# Nanobody against a CCA-adding enzyme C-terminal domain

The target is the CCA-adding enzyme C-terminal domain-containing protein from Cyanophyceae; the chain used may be one domain of it.

Target sequence: MQLPDESLTRLRHLDTRNQVIQSRLPQCQSPSQIVQLLQNEDLYTLILVGVQSARNVRKSIWNYITKLSKIQSPINGNDLKKMGYKPGPQFKQILDRLLAATLDGEITTRPTAEAFLAEKFPVN

Starting nanobody sequence: QVQLVESGGGLVQPGRSLRLSCAASGYISDYGRVAWYRQAPGKQRELVASIYNTGYIYYADSVKGRFTISRDNGKNTVYLQMNSLKPEDTAVYYCNVGYDSYWGQGTQVTVSS

Folding the sequences together gives this model.
């Protein structure tokens, strides 16, 4: 059976993502590592990989789809501006670190997020 | 502020099971991560299992399939069910809440003939 070239390209990409996800996902030790691995995958890819995977991988993908992908830091970009942080490459770095800490349960409330910022990224 | 007390350790033969408990004075559900660590003589403390407020669970490779972490929010207690115990599982087991914030005193598990 011979498939059209576009279909072959999509199947090869899916196969590549399937191999990466199945090998790397079991090595993740925290929710932020799972999000970093999966965050650029569309829903169809995640479902297709999940149905082809062992139970532990499928559970992690399902947790990502239903829980982790919906989590946001208590502090957003507008909050950072009000706090005196300057927009730029550091801004994204701070937001990424806030999200990772929130995913990993280090930040659970707005006050814990503010304490995290004061410690890790002091203004001035 | 949370106080943690581990229990359920002991001396057991290889292949047997133990269930460790960690009772907390505060709401464990308010913390984003709860974990069990262990430290064998002459070794560094190592992560055994963790459970996150998102429902994600991690197990170290050496215990996968044998150990199960769970929690009972009604009893404010975290459990570690340890099946098919091996001599290599001999260690002091510690309950941990909030990363470096709160630790129990530990409970000894010894697996020996």
């Amino acid at each position: 059976m011979q498939l059209p070239d576009e279909s072959l390209t999509r199947l090869r990409h899916l196969d590549t993502r399937n191999q990466v996800i199945q090998s790397r996902l079991p090595q993740c030790q925290s929710p932020s590592q799972i999000v970093q691995l999966l965050q650029n995958e569309d829903l169809y890819t995640l479902i297709l990989v999940g149905v082809q995977s062992a139970r532990n991988v499928r559970k992690s993908i399902w947790n990502y789809i239903t829980k982790l992908s919906k989590i946001q830091s208590p502090i957003n970009g507008n909050d950072l501006k009000k706090m005196g942080y300057k927009p730029g490459p550091q801004f994204k770095q701070i937001l990424d670190r806030l999200l990772a800490a929130t995913l990993d349960g280090e930040i659970t409330t707005r006050p814990t997020a503010e304490a995290f910022l004061a410690e890790k990224f002091p203004v001035n | 502020q949370v106080q943690l007390v581990e229990s359920g350790g002991g001396l057991v033969q290889p292949g047997r099971s133990l269930r460790l408990s960690c009772a907390a004075s505060g709401y464990i559900s308010d913390y984003g991560r709860v974990a069990w660590y262990r430290q064998a003589p002459g070794k560094q403390r190592e992560l055994v299992a963790s459970i996150y407020n998102t429902g994600y669970i991690y197990y170290a490779d050496s215990v996968k399939g044998r150990f199960t972490i769970s929690r009972d929010n009604g009893k404010n207690t975290v459990y570690l069910q340890m099946n098919s115990l091996k001599p290599e599982d001999t260690a002091v087991y510690y309950c941990n809440v909030g990363y470096d914030s709160y630790w129990g005193q530990g409970t000894q598990v010894t697996v020996s003939s």

Every statement here about binding rests on a computed estimate of the interface, and the structures are models too; nothing was measured. Residues are numbered sequentially along each chain, not by an antibody scheme.

## Y99D

Y99D probably left the binder holding the target less tightly, according to the prediction. Position 99 is in CDR3. In the starting model, the binder's Tyr99 used its side chain to hydrogen-bond to the backbone of the target's Asp104, and it also lay against the target's Glu106. Asp99 lost both contacts and placed a negative charge close to Glu106, which is negative as well. Repulsion between the two acids, on top of the lost contacts, is a likely reason for the drop. The starting design remained the baseline.

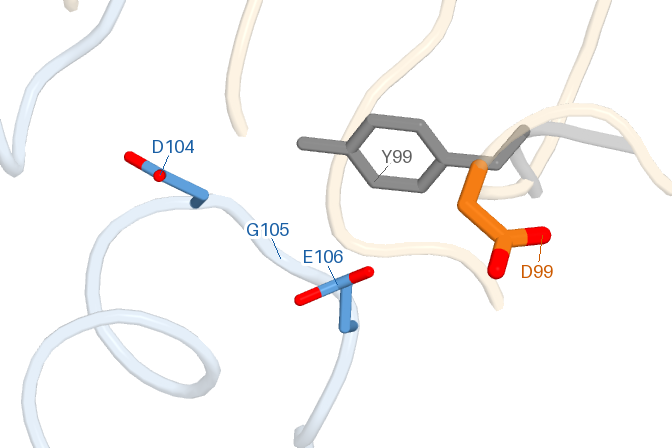
Close-up of Y99D, with the old side chain in gray, the new one in orange and the target's Asp104, Gly105 and Glu106 in blue. These views use one predicted model apiece and draw its polar contacts as dashes; the text goes by what most predictions agree on, which may be fewer bonds.

## Y52F

Carrying Y52F, the binder formed a predicted interaction with the target that was stronger than the baseline's. Position 52 is in CDR2. The binder's Tyr52 had hydrogen-bonded to the backbone of the target's Gln29 while its ring rested on Ser30, Pro31 and Asp104. Phe52 gave up that hydrogen bond and kept all three ring contacts. The swap removed only a hydroxyl, so the inference is that the ring's contacts mattered more here than the polar group. Y52F was carried forward, and the baseline now had Phe52.

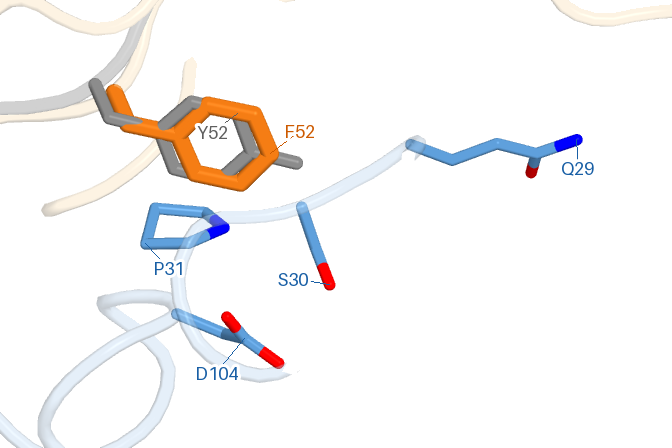
Close-up of Y52F, showing the target's Gln29, Ser30, Pro31 and Asp104.

## N53I

Binding was evaluated computationally for N53I, which was predicted to hurt it. Position 53 is next to Phe52 in CDR2. The binder's Asn53 had made only marginal contact with the target's Gly105 and Thr108. Ile53 made no lasting contact at all, and the neighboring Tyr58 lost its touch on the target's Cys28. A greasy side chain that finds no partner gains little at an interface, which may be why this candidate fell behind. The baseline kept Asn53.

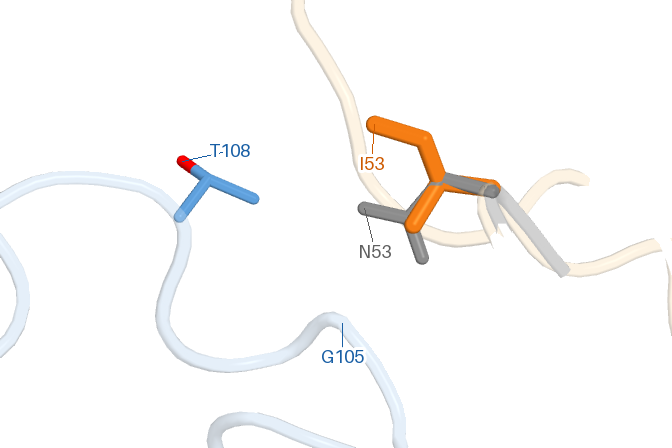
Close-up of N53I, showing the target's Gly105 and Thr108.

## Y99H

The binder bearing Y99H was expected to stick to the target about as well as the baseline. In the baseline, the binder's Tyr99 hydrogen-bonded to the backbone of the target's Asp104 and lay against both Asp104 and Glu106. His99 kept those contacts and added a hydrogen bond to the backbone of Glu106. Histidine is also an aromatic ring with polar atoms, so it could plausibly stand in for tyrosine here. The extra hydrogen bond brought no predicted gain, and the baseline kept Tyr99.

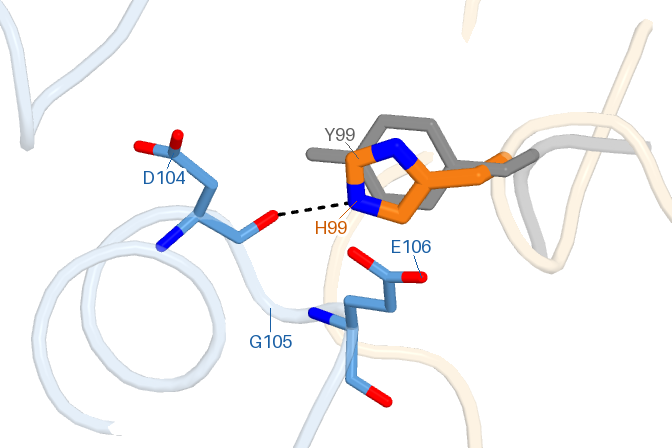
Close-up of Y99H, showing the target's Asp104, Gly105 and Glu106.

## Y56F

Y56F probably left the binder holding the target about as tightly as before, again by prediction. Position 56 is in CDR2. The binder's Tyr56 had hydrogen-bonded to the backbone of the target's Cys28 and nestled against Ser30, Pro31 and Ile34. Phe56 lost the hydrogen bond, kept those three neighbors and also touched Gln29, while the binder's Tyr58 lost its contact with Cys28. The retained ring contacts may have offset the losses. The baseline kept Tyr56.

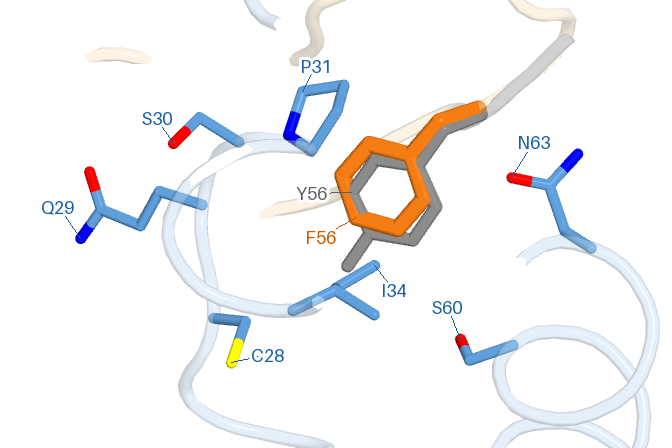
Close-up of Y56F, showing the target's Cys28, Gln29, Ser30, Pro31, Ile34, Ser60 and Asn63.

## Y58D

Carrying Y58D, the binder formed a predicted interaction with the target that was weaker than the baseline's. Position 58 is toward the end of CDR2, where the binder's Tyr58 covered the target's Cys28 and Gln29. Asp58 reached only Gln29. Aspartate is smaller than tyrosine, carries a charge and has no ring, so it probably covered this patch less well. The baseline kept Tyr58.

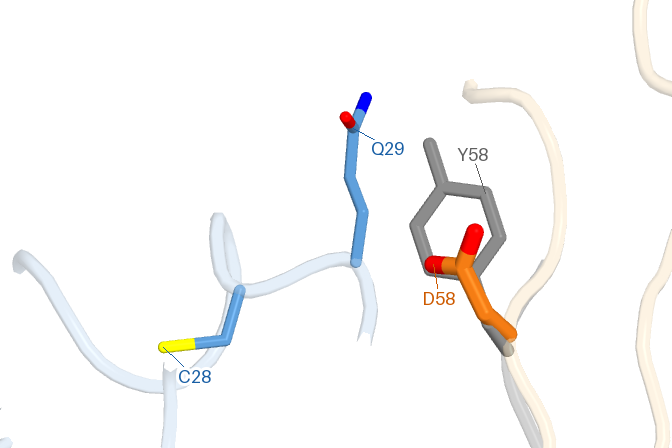
Close-up of Y58D, showing the target's Cys28 and Gln29.

## Y58K

Binding was evaluated computationally for Y58K, which was predicted to hurt it badly. The same binder residue, Tyr58, was replaced, and the same contacts with the target's Cys28 and Gln29 were at stake. This time the model could not place the binder on the target with any confidence, so there are no new contacts to interpret. Lysine is long but flexible and charged, and it may be a poor substitute for a flat ring at this spot. The baseline was unchanged.

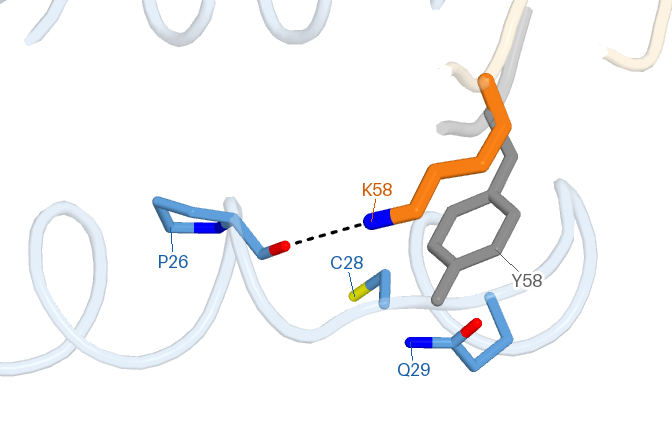
Close-up of Y58K, showing the target's Pro26, Cys28 and Gln29.

## N53Y

The binder bearing N53Y was expected to stick to the target better than the baseline. The binder's Asn53 had only grazed the target's Gly105 and Thr108. Tyr53 used its side chain to hydrogen-bond to the backbone of Thr102, and it rested against Gly105. The larger side chain, with both a ring and a hydroxyl, probably turned a nearly idle position into a working one. N53Y was carried forward, giving a baseline with Phe52 and Tyr53.

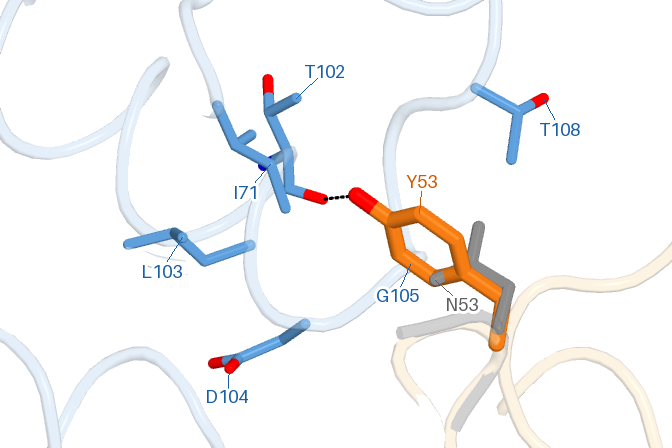
Close-up of N53Y, showing the target's Ile71, Thr102, Leu103, Asp104, Gly105 and Thr108.

## T54D

T54D probably left the binder holding the target far less tightly, by prediction. Position 54 is in the middle of CDR2. The binder's Thr54 had made a hydrogen bond from its own backbone to the target's Asn63, and its side chain had touched Leu68. With Asp54 the model put the binder in a different pose, where the new acid formed a salt bridge with the target's Lys120. The introduced charge may have favored that other arrangement, but one salt bridge did not make up for what was lost. The baseline kept Thr54.

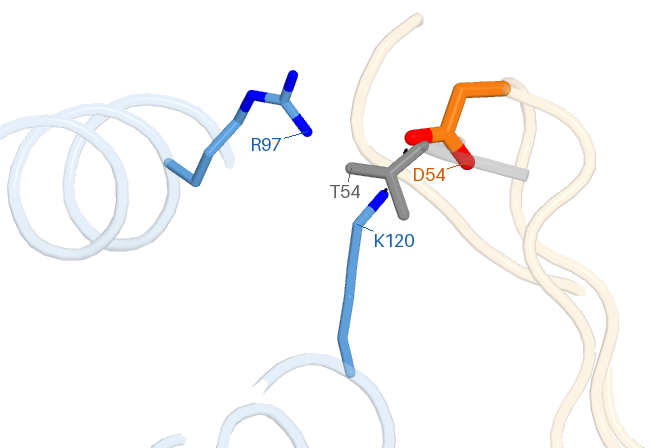
Close-up of T54D, with the old binder laid onto the new pose and the target's Arg97 and Lys120 shown.

## Y58L

Carrying Y58L, the binder formed a predicted interaction with the target that was weaker than the baseline's. The binder's Tyr58 had covered the target's Cys28 and Gln29, and Leu58 kept only Gln29. Contacts nearby also suffered: the binder's Phe52 no longer touched Ser30, and Tyr56 lost its hydrogen bond to the backbone of Cys28. Leucine is greasy but smaller than tyrosine and not aromatic, so hydrophobicity alone was probably not enough here. The baseline kept Tyr58.

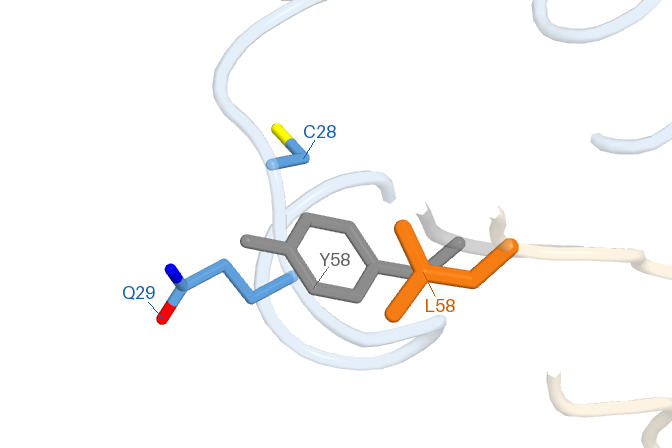
Close-up of Y58L, showing the target's Cys28 and Gln29.

## Y56W

Binding was evaluated computationally for Y56W, which was predicted to help it. The binder's Tyr56 had hydrogen-bonded to the backbone of the target's Cys28 and lain against Ser30, Pro31 and Ile34. Trp56 gave up the bond to Cys28 but held those three residues, reached Gln29, Ser60 and Asn63 as well, and hydrogen-bonded to Ser60. Tryptophan's larger aromatic surface probably accounts for the wider coverage. Y56W was carried forward, so the baseline now had Phe52, Tyr53 and Trp56.

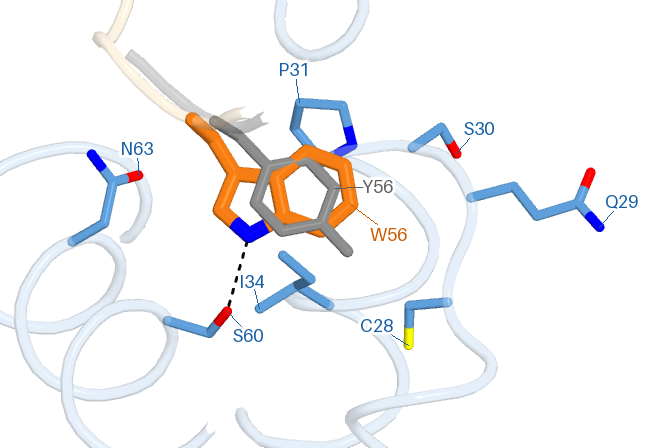
Close-up of Y56W, showing the target's Cys28, Gln29, Ser30, Pro31, Ile34, Ser60 and Asn63.

## Y53D

The binder bearing Y53D was expected to stick to the target worse than the baseline. By now the binder's Tyr53 lay against the target's Ile71 and Gly105 and hydrogen-bonded to the backbone of Thr102. Asp53 held none of these and made no lasting contact of its own. Aspartate is short and charged, and it probably could not replace the tyrosine's reach or its ring. The baseline kept Tyr53.

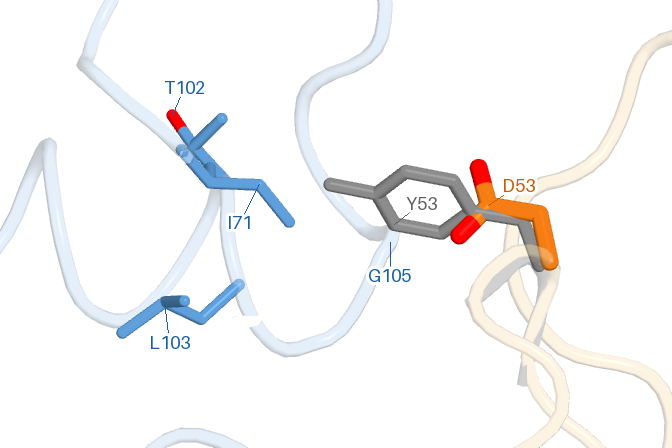
Close-up of Y53D, showing the target's Ile71, Thr102, Leu103 and Gly105.

## F52L

F52L probably left the binder holding the target far less tightly, by prediction. The binder's Phe52 had rested on the target's Ser30, Pro31 and Asp104, and Leu52 kept only the last two. The change spread to its neighbors: Tyr53 exchanged Ile71 for Thr108, and Thr54 lost both its backbone hydrogen bond to Asn63 and its contact with Leu68. Leucine is hydrophobic but lacks the flat ring, which suggests that position 52 needs an aromatic side chain. The baseline kept Phe52.

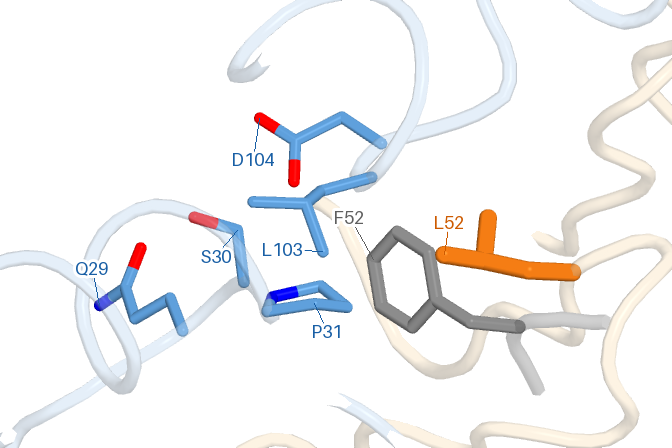
Close-up of F52L, showing the target's Gln29, Ser30, Pro31, Leu103 and Asp104.

## S101E

Carrying S101E, the binder formed a predicted interaction with the target that was weaker than the baseline's. Position 101 is in CDR3, two residues after Tyr99. Neither the binder's original Ser101 nor the new Glu101 made a lasting contact with the target, so the contacts do not explain the result. The swap did add a negative charge, but nothing in the model ties that charge to a particular target residue. The baseline kept Ser101.

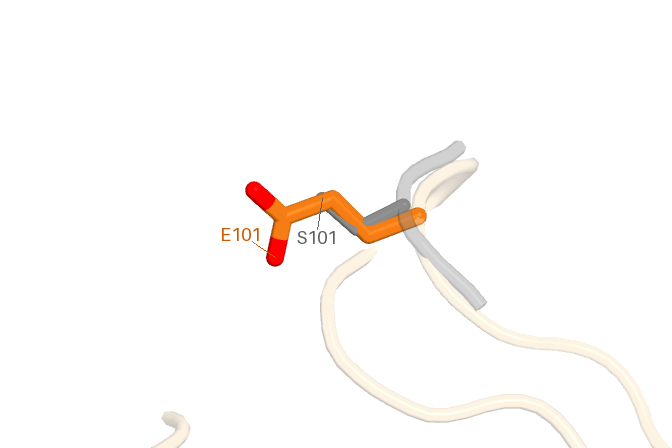
Close-up of S101E, where no target residue is close enough to be drawn.

## T54S

Binding was evaluated computationally for T54S, which was predicted to neither help nor hurt it appreciably. The binder's Thr54 made a backbone hydrogen bond to the target's Asn63 and touched Leu68 with its side chain. Ser54 kept the hydrogen bond and lost the contact with Leu68. Serine is threonine without the methyl group, so that methyl probably contributed little. The baseline kept Thr54.

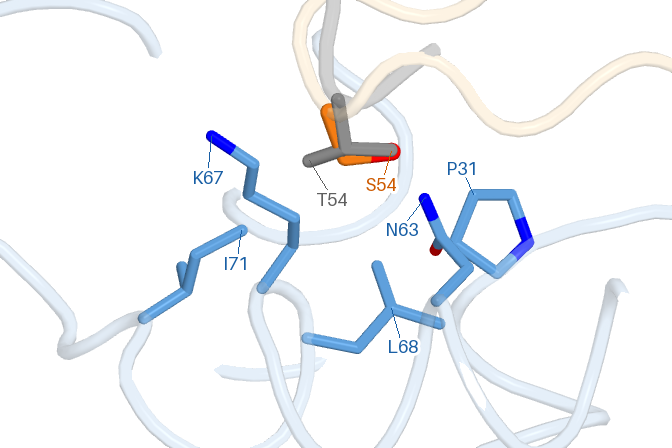
Close-up of T54S, showing the target's Pro31, Asn63, Lys67, Leu68 and Ile71.

## Y99R

The binder bearing Y99R was expected to stick to the target worse than the baseline. The binder's Tyr99 hydrogen-bonded to the backbone of the target's Asp104 and lay against Asp104 and Glu106. Arg99 left both residues and formed a salt bridge with Glu119 instead, which also brought it close to the like-charged Lys120. That nearby positive charge may have offset some of the salt bridge's benefit, while the tyrosine's contacts were gone. The baseline kept Tyr99.

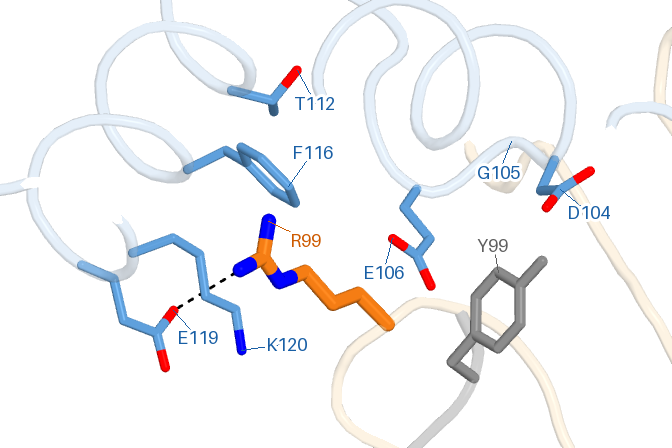
Close-up of Y99R, showing the target's Asp104, Gly105, Glu106, Thr112, Phe116, Glu119 and Lys120.

## G55Q

G55Q probably left the binder holding the target far less tightly, by prediction. Position 55 is in CDR2, between Thr54 and Trp56. The binder's Gly55 had made only a glancing contact with the target's Asn63. With Gln55, the model could not settle the binder on the target with confidence, so no new contacts can be read. Glycine has no side chain, and a likely problem is that glutamine's bulk did not fit at this close approach. The baseline kept Gly55.

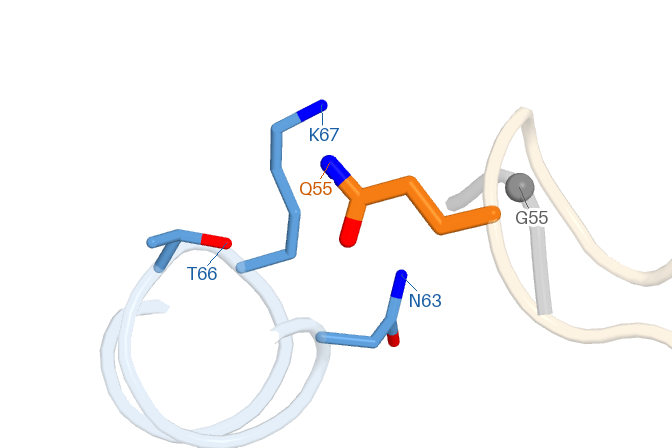
Close-up of G55Q, with the variant laid onto the earlier design's pose and the target's Asn63, Thr66 and Lys67 shown.

## The overall best

The best candidate was the baseline left standing after G55Q, which carried Y52F/N53Y/Y56W. It was predicted to bind far better than the starting design, and its modelled interface was a confident one. Whether it binds in reality is unknown.

Final nanobody sequence: QVQLVESGGGLVQPGRSLRLSCAASGYISDYGRVAWYRQAPGKQRELVASIFYTGWIYYADSVKGRFTISRDNGKNTVYLQMNSLKPEDTAVYYCNVGYDSYWGQGTQVTVSS

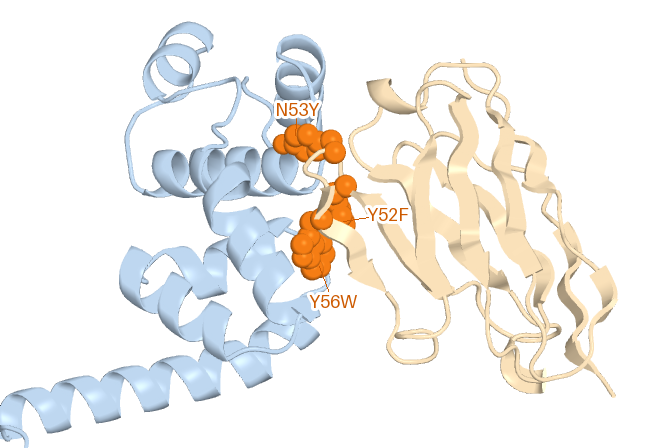
The whole final complex, with the target in pale blue, the binder in pale orange and the side chains that differ from the start as orange spheres.

## What this target wants from a binder

The predictions favored a CDR2 rich in aromatic side chains, supported by one tyrosine in CDR3. At position 52 they favored phenylalanine, set against the target's Ser30, Pro31 and Asp104. Tyrosine was predicted to be weaker there and leucine far weaker, so the advice is to keep the ring and leave off the hydroxyl.

At position 53, tyrosine was favored because it reached the target's Thr102, Ile71 and Gly105. Asparagine, isoleucine and aspartate all did worse and made little or no contact. At position 56, tryptophan was favored for its broad coverage from Gln29 to Asn63, while tyrosine and phenylalanine were about equal to each other and behind it. At position 58, tyrosine was worth keeping beside Gln29: aspartate and leucine were predicted to be weaker, and lysine much weaker.

Position 54 wanted something small and uncharged. Threonine and serine came out about the same, both with the backbone hydrogen bond to the target's Asn63, whereas aspartate shifted the whole pose. Next to it, Gly55 was best left alone, though glutamine was the only replacement tried.

In CDR3, position 99 favored a ring that can hydrogen-bond to the backbone of the target's Asp104. Tyrosine and histidine were predicted to be about equal, and both aspartate and arginine were worse. Glutamate at position 101 was also unfavorable, for reasons the contacts do not show.

More broadly, none of the charged side chains tried at these positions was predicted to help, even when it found a salt bridge. Losing a single hydrogen bond was tolerable when aromatic contact was kept or widened, as at positions 52 and 56.